# Changing a minibinder against a RimJ/RimL family N-acetyltransferase

The target was a RimJ/RimL family protein N-acetyltransferase from Actinomycetes.

Target sequence: MSLICPGDRLETDRLVLRARSSDEAAVYRQLWTERDPRVPAHRRVDADGRPTVEEIAARIDAEAGNPGPRLLAVERKDVGDVIGYCGLTNRSDGPSDEPELAYELLRAVHGTGYATEAAAAVVAWADAAGVARLWAGVWDWNVASRRVLAKLGFRETGQVERKSVHGLSLLTVRER

Starting binder sequence: MKKILSLSELQEEFKDVYPDGQSKETKKEIKEEFKEYGDNDVKDYFKDRFGVEHSQIEKETAKEYKKWLLKYVSK

A model of the two together, with the target as the first chain:
């Protein structure tokens, strides 16, 4: 089986994408706290405070031992801080060689083009690696993410991946 | 290839996260959310919360887990 991994390091004009460290778990937990209340509750921090920083750190450490698609830390070069993640993950209902693009950045850096810049680097890597298709799910109300995906050449398939009281998770695809 | 998990293994994953049990507020959140879940929503829950891949959970196991969890948190 081919293991699709963006490698250890990708660079852009302003960003470095690299393996996540458990030392950064507080940044990733901050993303959970910032999520729109329209996302399913299991994707948000619950009333008992779960996931904790420690739980997220443990998952990152466990991920480091696994081959396969990987979400990378997104670090700003000039500041030196981690602002979120971007990378590839396994699709729920697809072949392992057609991974899913996922990215999420702290609210403080939205509107800067960083998400497009980070995701473009991952897409470019996937193209060079011979990945024929990339997939992404996006909530219909998440206009910013839909714009990022469109800029990267993803098209909305017309399929709804999930339907909930909170909206529709739209399935998008990019062919090399 | 990752191991397919049994119902009891999924139940233990949930209990391990909440060693002291769940607050009333967390139980309410779970009940409200899981009432609407199909099999794939249960699998998404496990992937998002526990890092378990969809391929590790069979459809019938996801159905039985939902039934169990709703009863378990209703105590």
């Amino acid at each position: 089986m081919s293991l699709i991994c963006p490698g250890d390091r990708l660079e852009t004009d302003r960003l470095v994408l690299r393996a996540r460290s458990s030392d950064e778990a507080a940044v990733y937990r901050q993303l959970w706290t910032e999520r729109d209340p329209r996302v399913p509750a299991h994707r948000r921090v619950d009333a008992d405070g779960r996931p904790t920083v420690e739980e997220i750190a443990a998952r990152i450490d466990a991920e480091a031992g696994n081959p396969g698609p990987r979400l990378l830390a997104v670090e700003r070069k000039d500041v030196g801080d981690v602002i979120g993640y971007c990378g590839l993950t396994n699709r729920s209902d697809g072949p392992s060689d057609e991974p899913e693009l996922a990215y999420e950045l702290l609210r403080a850096v939205h509107g800067t083009g960083y998400a497009t810049e980070a995701a473009a680097a991952v897409v470019a890597w996937a193209d060079a690696a011979g990945v024929a298709r990339l997939w992404a799910g996006v909530w219909d109300w998440n206009v910013a993410s839909r714009r990022v995906l469109a800029k990267l050449g993803f098209r909305e398939t017309g399929q709804v991946e999930r339907k909930s009281v909170h909206g529709l998770s739209l399935l998008t695809v990019r062919e090399r | 290839m990752k191991k397919i998990l049994s119902l009891s293994e999924l139940q233990e994953e949930f209990k391990d996260v909440y060693p002291d049990g769940q607050s009333k507020e967390t139980k309410k959140e779970i009940k409200e959310e899981f009432k609407e879940y199909g099999d794939n929503d249960v699998k998404d829950y496990f992937k998002d919360r526990f890092g378990v891949e969809h391929s590790q959970i069979e459809k019938e196991t996801a159905k039985e887990y939902k039934k169990w969890l709703l009863k378990y948190v209703s105590k």

All structures and binding changes described here were predicted by computation, and none was measured.

Design 1. Arg49Glu reversed a charge in the binder's third helix, where arginine formed a salt bridge with target Asp46 and hydrogen-bonded to the target backbone at His42, Arg44 and Arg50. Probably, going by the prediction, this left the binder holding the target far less tightly. No reliable complex emerged. Glutamate cannot donate those hydrogen bonds and may have been repelled by Asp46.

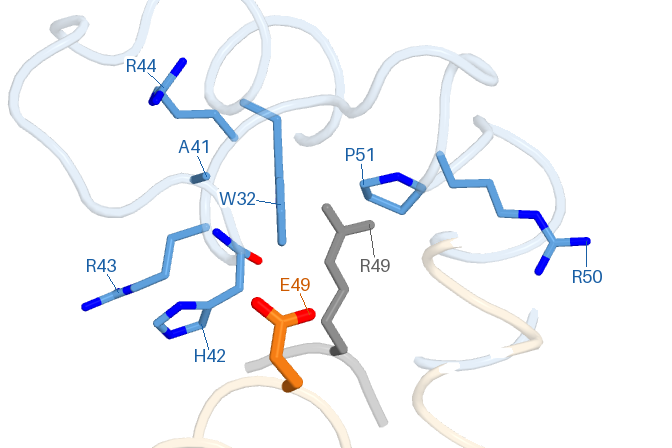
Arg49Glu is shown near target His42, Arg44 and Arg50, with the old side chain gray, the new one orange and target residues blue. Here and below, any dashes link polar atoms that lie close in one sampled model; the text follows the consensus of the predictions, so the two can differ.

Design 2. Asp44Glu and Asp48Gln changed two acids in the same helix, which paired with target Arg162 and Arg43, respectively. Under this variant, interaction was predicted to be strongly disfavoured. The binder found no dependable placement. Longer side chains may have fitted poorly, but neither change was tested alone.

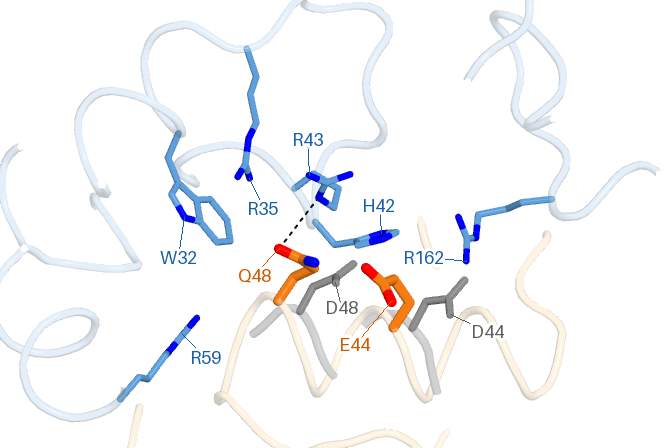
Asp44Glu and Asp48Gln are shown with target His42, Arg43, Arg59 and Arg162.

Design 3. Asn40Leu replaced a third-helix residue resting against target Arg162. Versus the parent sequence, still the starting binder, predicted binding was much weaker. The bound arrangement was uncertain, though a hydrophobic leucine may have suited that charged neighbour poorly.

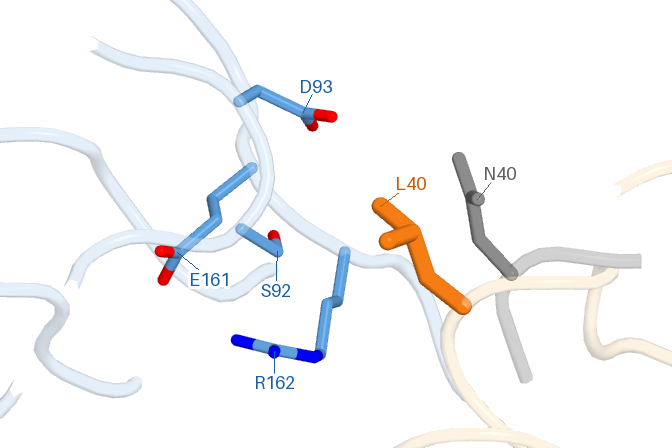
Asn40Leu is shown with target Ser92, Asp93, Glu161 and Arg162.

Design 4. Glu33Arg altered the second helix, where glutamate lay against target Pro40 and Ala41 and hydrogen-bonded to the latter's backbone. The bottom line was far poorer predicted binding. There was no trustworthy structure to inspect, but a longer, positive side chain plausibly disrupted that backbone contact.

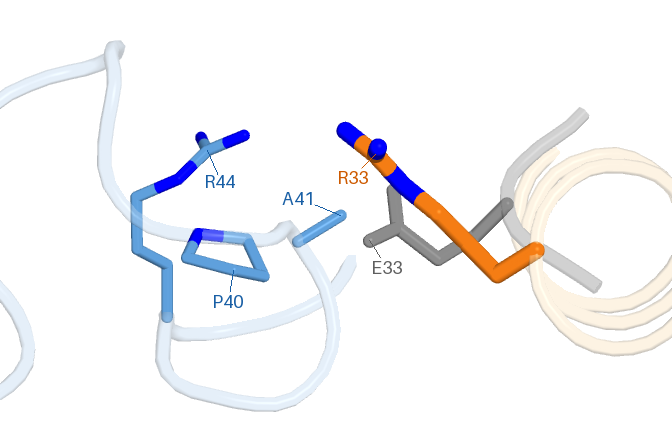
Glu33Arg is shown with target Pro40, Ala41 and Arg44.

Design 5. Tyr18Arg replaced a loop tyrosine that hydrogen-bonded to target Asp46 and leaned on target Asp48 and Arg50. In this variant, modelled recognition of the target was much poorer. No convincing complex formed, perhaps because the ring's packing was lost and a positive charge arrived beside Arg50.

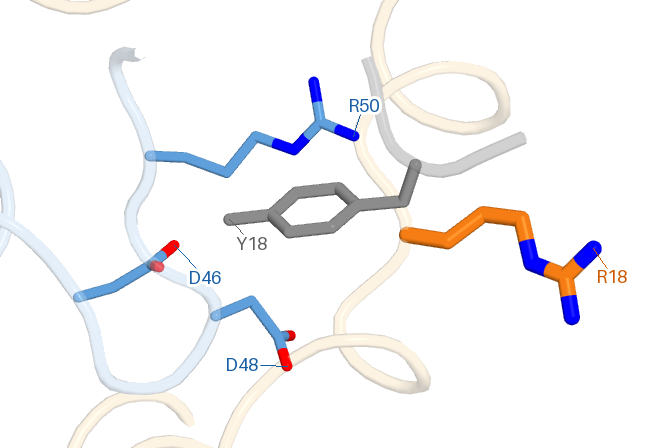
Tyr18Arg is overlaid on the parent pose, with target Asp46, Asp48 and Arg50.

Design 6. Arg49Glu again replaced the partner of target Asp46, now alongside Glu53Leu, at a loop position that grazed target Asn90. The pair probably left binding far looser, according to the prediction. The binder could not be placed reliably. Arg49Glu alone had done as much, so the leucine's effect remained unknown.

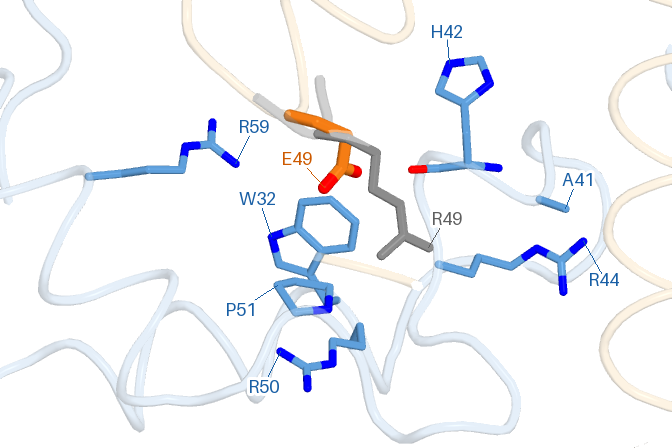
Arg49Glu is overlaid on the parent pose, with target Trp32, His42, Arg44 and Arg50.

Design 7. Tyr45Asn removed a third-helix ring that lay against target His42. Under this change, interaction was expected to be disfavoured. Asparagine still touched His42, while binder Glu33 gained a hydrogen bond to that residue's backbone and binder Arg49 lost one. The small amide likely covered the histidine less well.

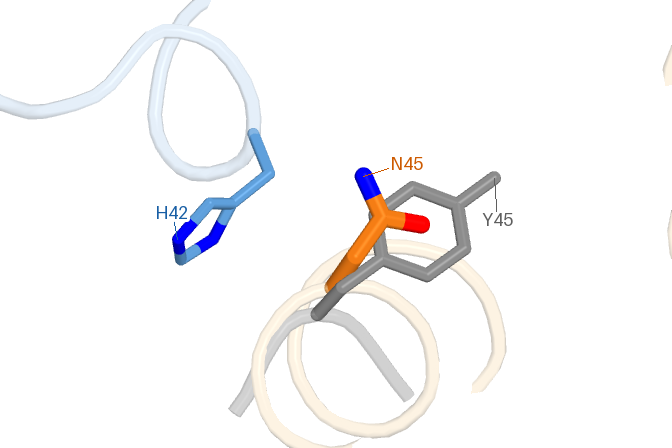
Tyr45Asn is shown with target His42.

Design 8. Gln22Met changed a loop residue that only brushed target Asp48. Against the parent sequence, computed binding was stronger. Methionine made equally little contact, and binder Arg49 lost hydrogen bonds to the target backbone at His42 and Arg50, so the contacts did not explain the gain. This became the parent sequence.

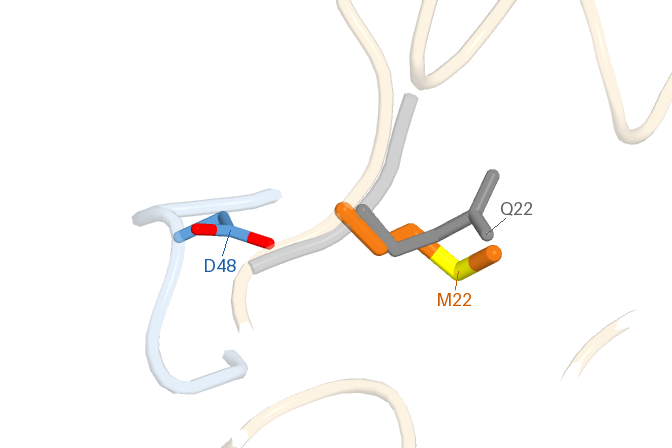
Gln22Met is shown with target Asp48.

Design 9. Val17Lys and Pro19Trp changed the first helix and the following loop. Valine rested on target Arg50 and hydrogen-bonded to it through the backbone, while proline skimmed it. The bottom line was roughly unchanged predicted binding. Neither new residue kept a steady contact, and binder Tyr18 lost its bond to target Asp46. New contacts, including binder Asn40 with target Asp93, may have compensated. The changes were not kept.

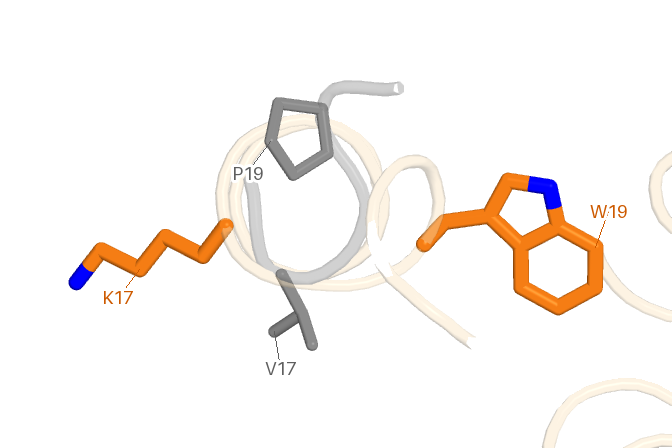
Val17Lys and Pro19Trp are shown with the old binder overlaid on the new pose and no target residue near enough to draw.

Design 10. Tyr37His replaced a loop residue hydrogen-bonded to target His42, and Arg49Ile replaced the arginine, which now touched target Trp32 and made a backbone hydrogen bond with target Arg59. In this variant, predicted recognition was far poorer. No clear binding position emerged. Isoleucine's lack of reach and charge was a plausible cause, although the histidine could have contributed.

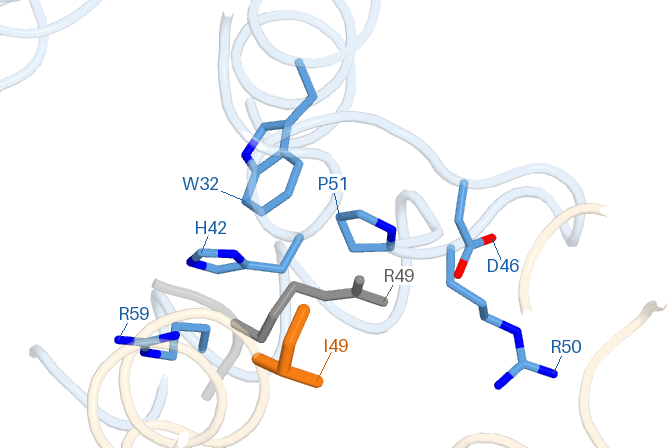
Arg49Ile is shown with target Trp32, His42, Asp46 and Arg59.

Design 11. Arg49Lys changed that same arginine, while His54Ser changed a loop residue lying against target Ser92. Probably, the model indicated, these left the binder gripping much less tightly. Yet lysine formed a salt bridge with target Asp46, and serine hydrogen-bonded to Ser92. Elsewhere, binder Thr26 lost its bond to the backbone of target Asp48. Charge alone may not have replaced arginine's broad hydrogen-bonding group, but the two changes were not separated.

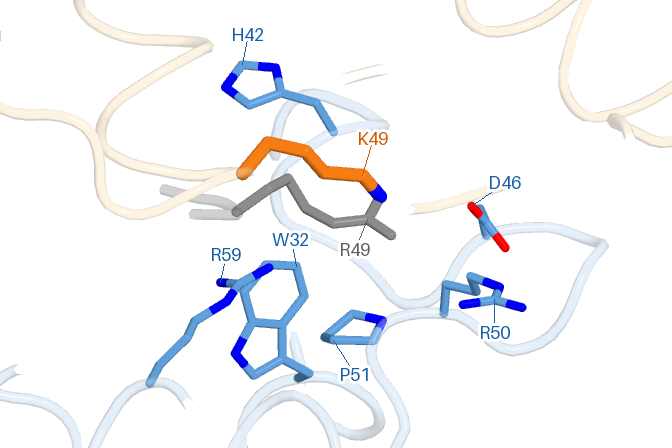
Arg49Lys is shown with target Trp32, Asp46 and Arg59.

Design 12. Glu25Trp changed a second-helix residue at the fringe of target Ala47, and Tyr37Glu replaced the tyrosine bonded to target His42. Under this variant, computed interaction was heavily disfavoured. Without a credible complex, either the added bulk or the relocated negative charge could have been responsible.

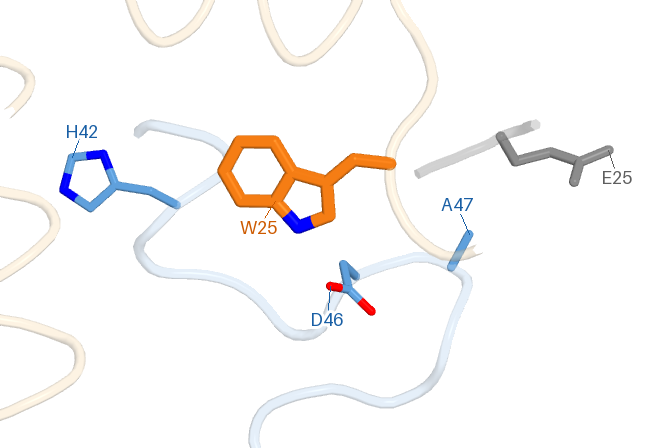
Glu25Trp is overlaid on the parent pose, with target His42, Asp46 and Ala47.

Design 13. Val17Ala trimmed the side chain resting on target Arg50, and Tyr37Phe removed the hydroxyl from the tyrosine bonded to target His42. Versus the parent sequence, predicted binding was stronger. Alanine kept the backbone bond to Arg50, while phenylalanine only grazed His42. Binder Pro19 settled against Arg50, and binder Asp48 paired with target Arg162. The trimming may have eased the fit, though neither change could be credited alone. Both joined Gln22Met in the parent sequence.

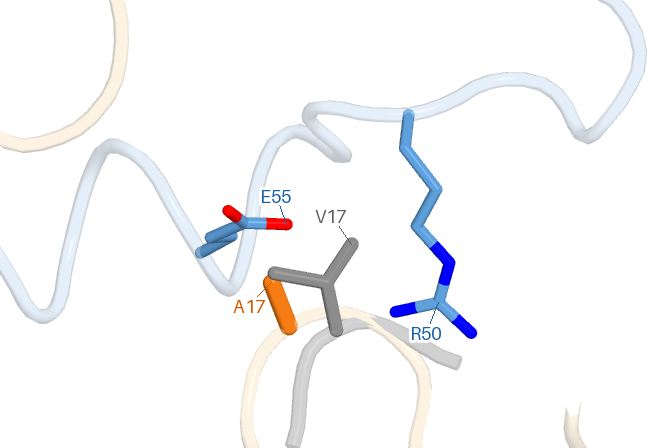
Val17Ala is shown with target Arg50 and Glu55.

Design 14. Asp48Ala removed a third-helix acid that hydrogen-bonded to target His42, touched target Arg43 and paired with target Arg162. The bottom line was improved predicted binding. Alanine made a backbone hydrogen bond with target Arg59, binder Asp44 took up His42 and Arg43, and binder Phe37 closed against His42. One acid may have served this basic patch better than two crowded together. The change was carried forward.

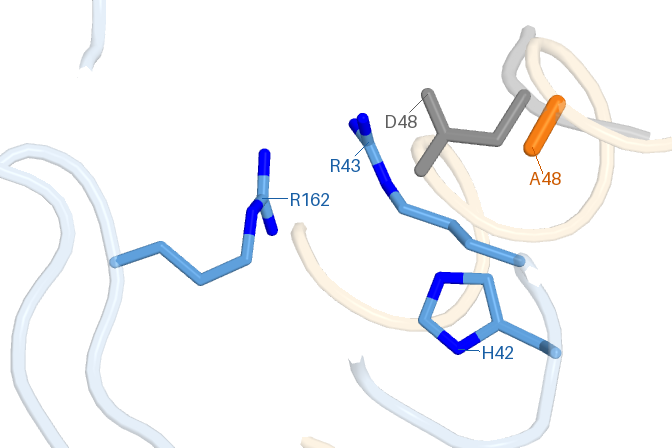
Asp48Ala is shown with target His42, Arg43 and Arg162.

Design 15. Glu29Tyr enlarged a second-helix residue in faint contact with target Asp46 and Ala47. In this variant, modelled recognition was much poorer. The ring lay against target Ala41, His42 and Asp46, but binder Glu33 lost its packing with His42, and binder Thr26 its bond to the backbone of target Asp48. The new contacts apparently displaced more useful ones.

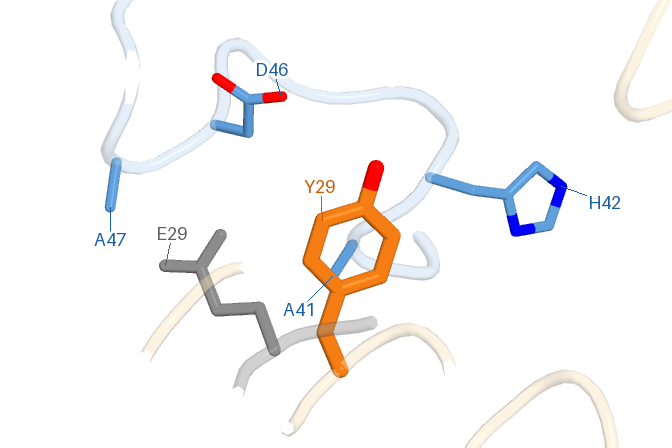
Glu29Tyr is shown with target Ala41, His42, Asp46 and Ala47.

Design 16. Ile30Tyr changed a second-helix residue with no lasting target contact, and His54Tyr replaced the histidine against target Ser92. By the prediction, these probably left the binder far less tightly bound. The binder shifted, with Tyr30 reaching target Asp140 and Leu168, Tyr54 losing contact, and Glu33 giving up its bonds to target Ala41 and His42. Either ring may have upset the original fit.

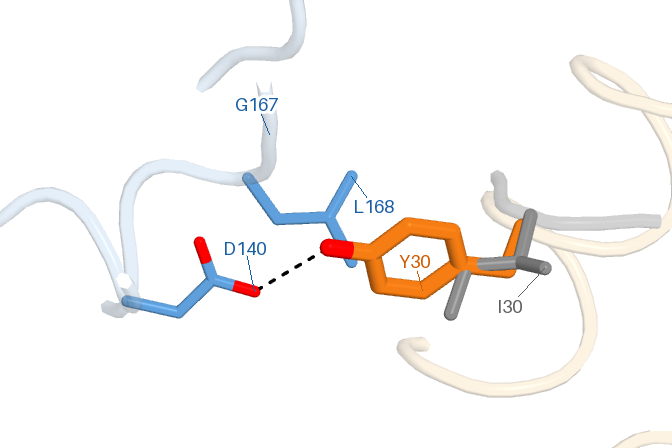
Ile30Tyr is shown with the old binder overlaid on the new pose, near target Asp140, Gly167 and Leu168.

The best overall was design 14, which carried Val17Ala, Gln22Met, Tyr37Phe and Asp48Ala. It was predicted to bind far better than the start, with a confidently modelled interface.

Final binder sequence: MKKILSLSELQEEFKDAYPDGMSKETKKEIKEEFKEFGDNDVKDYFKARFGVEHSQIEKETAKEYKKWLLKYVSK

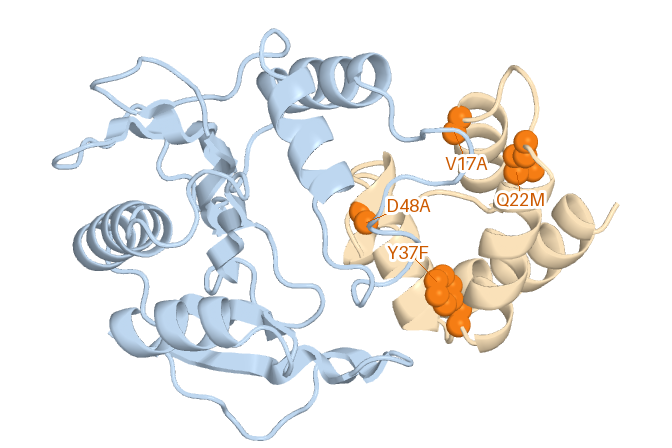
The final complex is shown with the target pale blue, the binder pale orange and side chains that differ from the start as orange spheres.

The predictions favoured a binder that held the target loop from Ala41 to Arg50 through well-placed polar groups and rings. That meant keeping binder Arg49 and Tyr18 at target Asp46, binder Glu33 along the backbone of target Ala41 and His42, and binder Tyr45 against His42. Binder Ser23 and Thr26, never varied, supplied hydrogen bonds to target Asp48. Toward target Arg43 and Arg162, the favoured binder had an acid at position 44, a small alanine at 48 and asparagine rather than leucine at 40. Methionine at binder position 22 helped for unclear reasons, and Ala17 and Phe37 helped as a pair. The predictions argued against reversing the binder's charges at 33 or 49, removing its rings at 18 or 45, and adding bulk, as at 29, that gained contacts at the expense of established ones.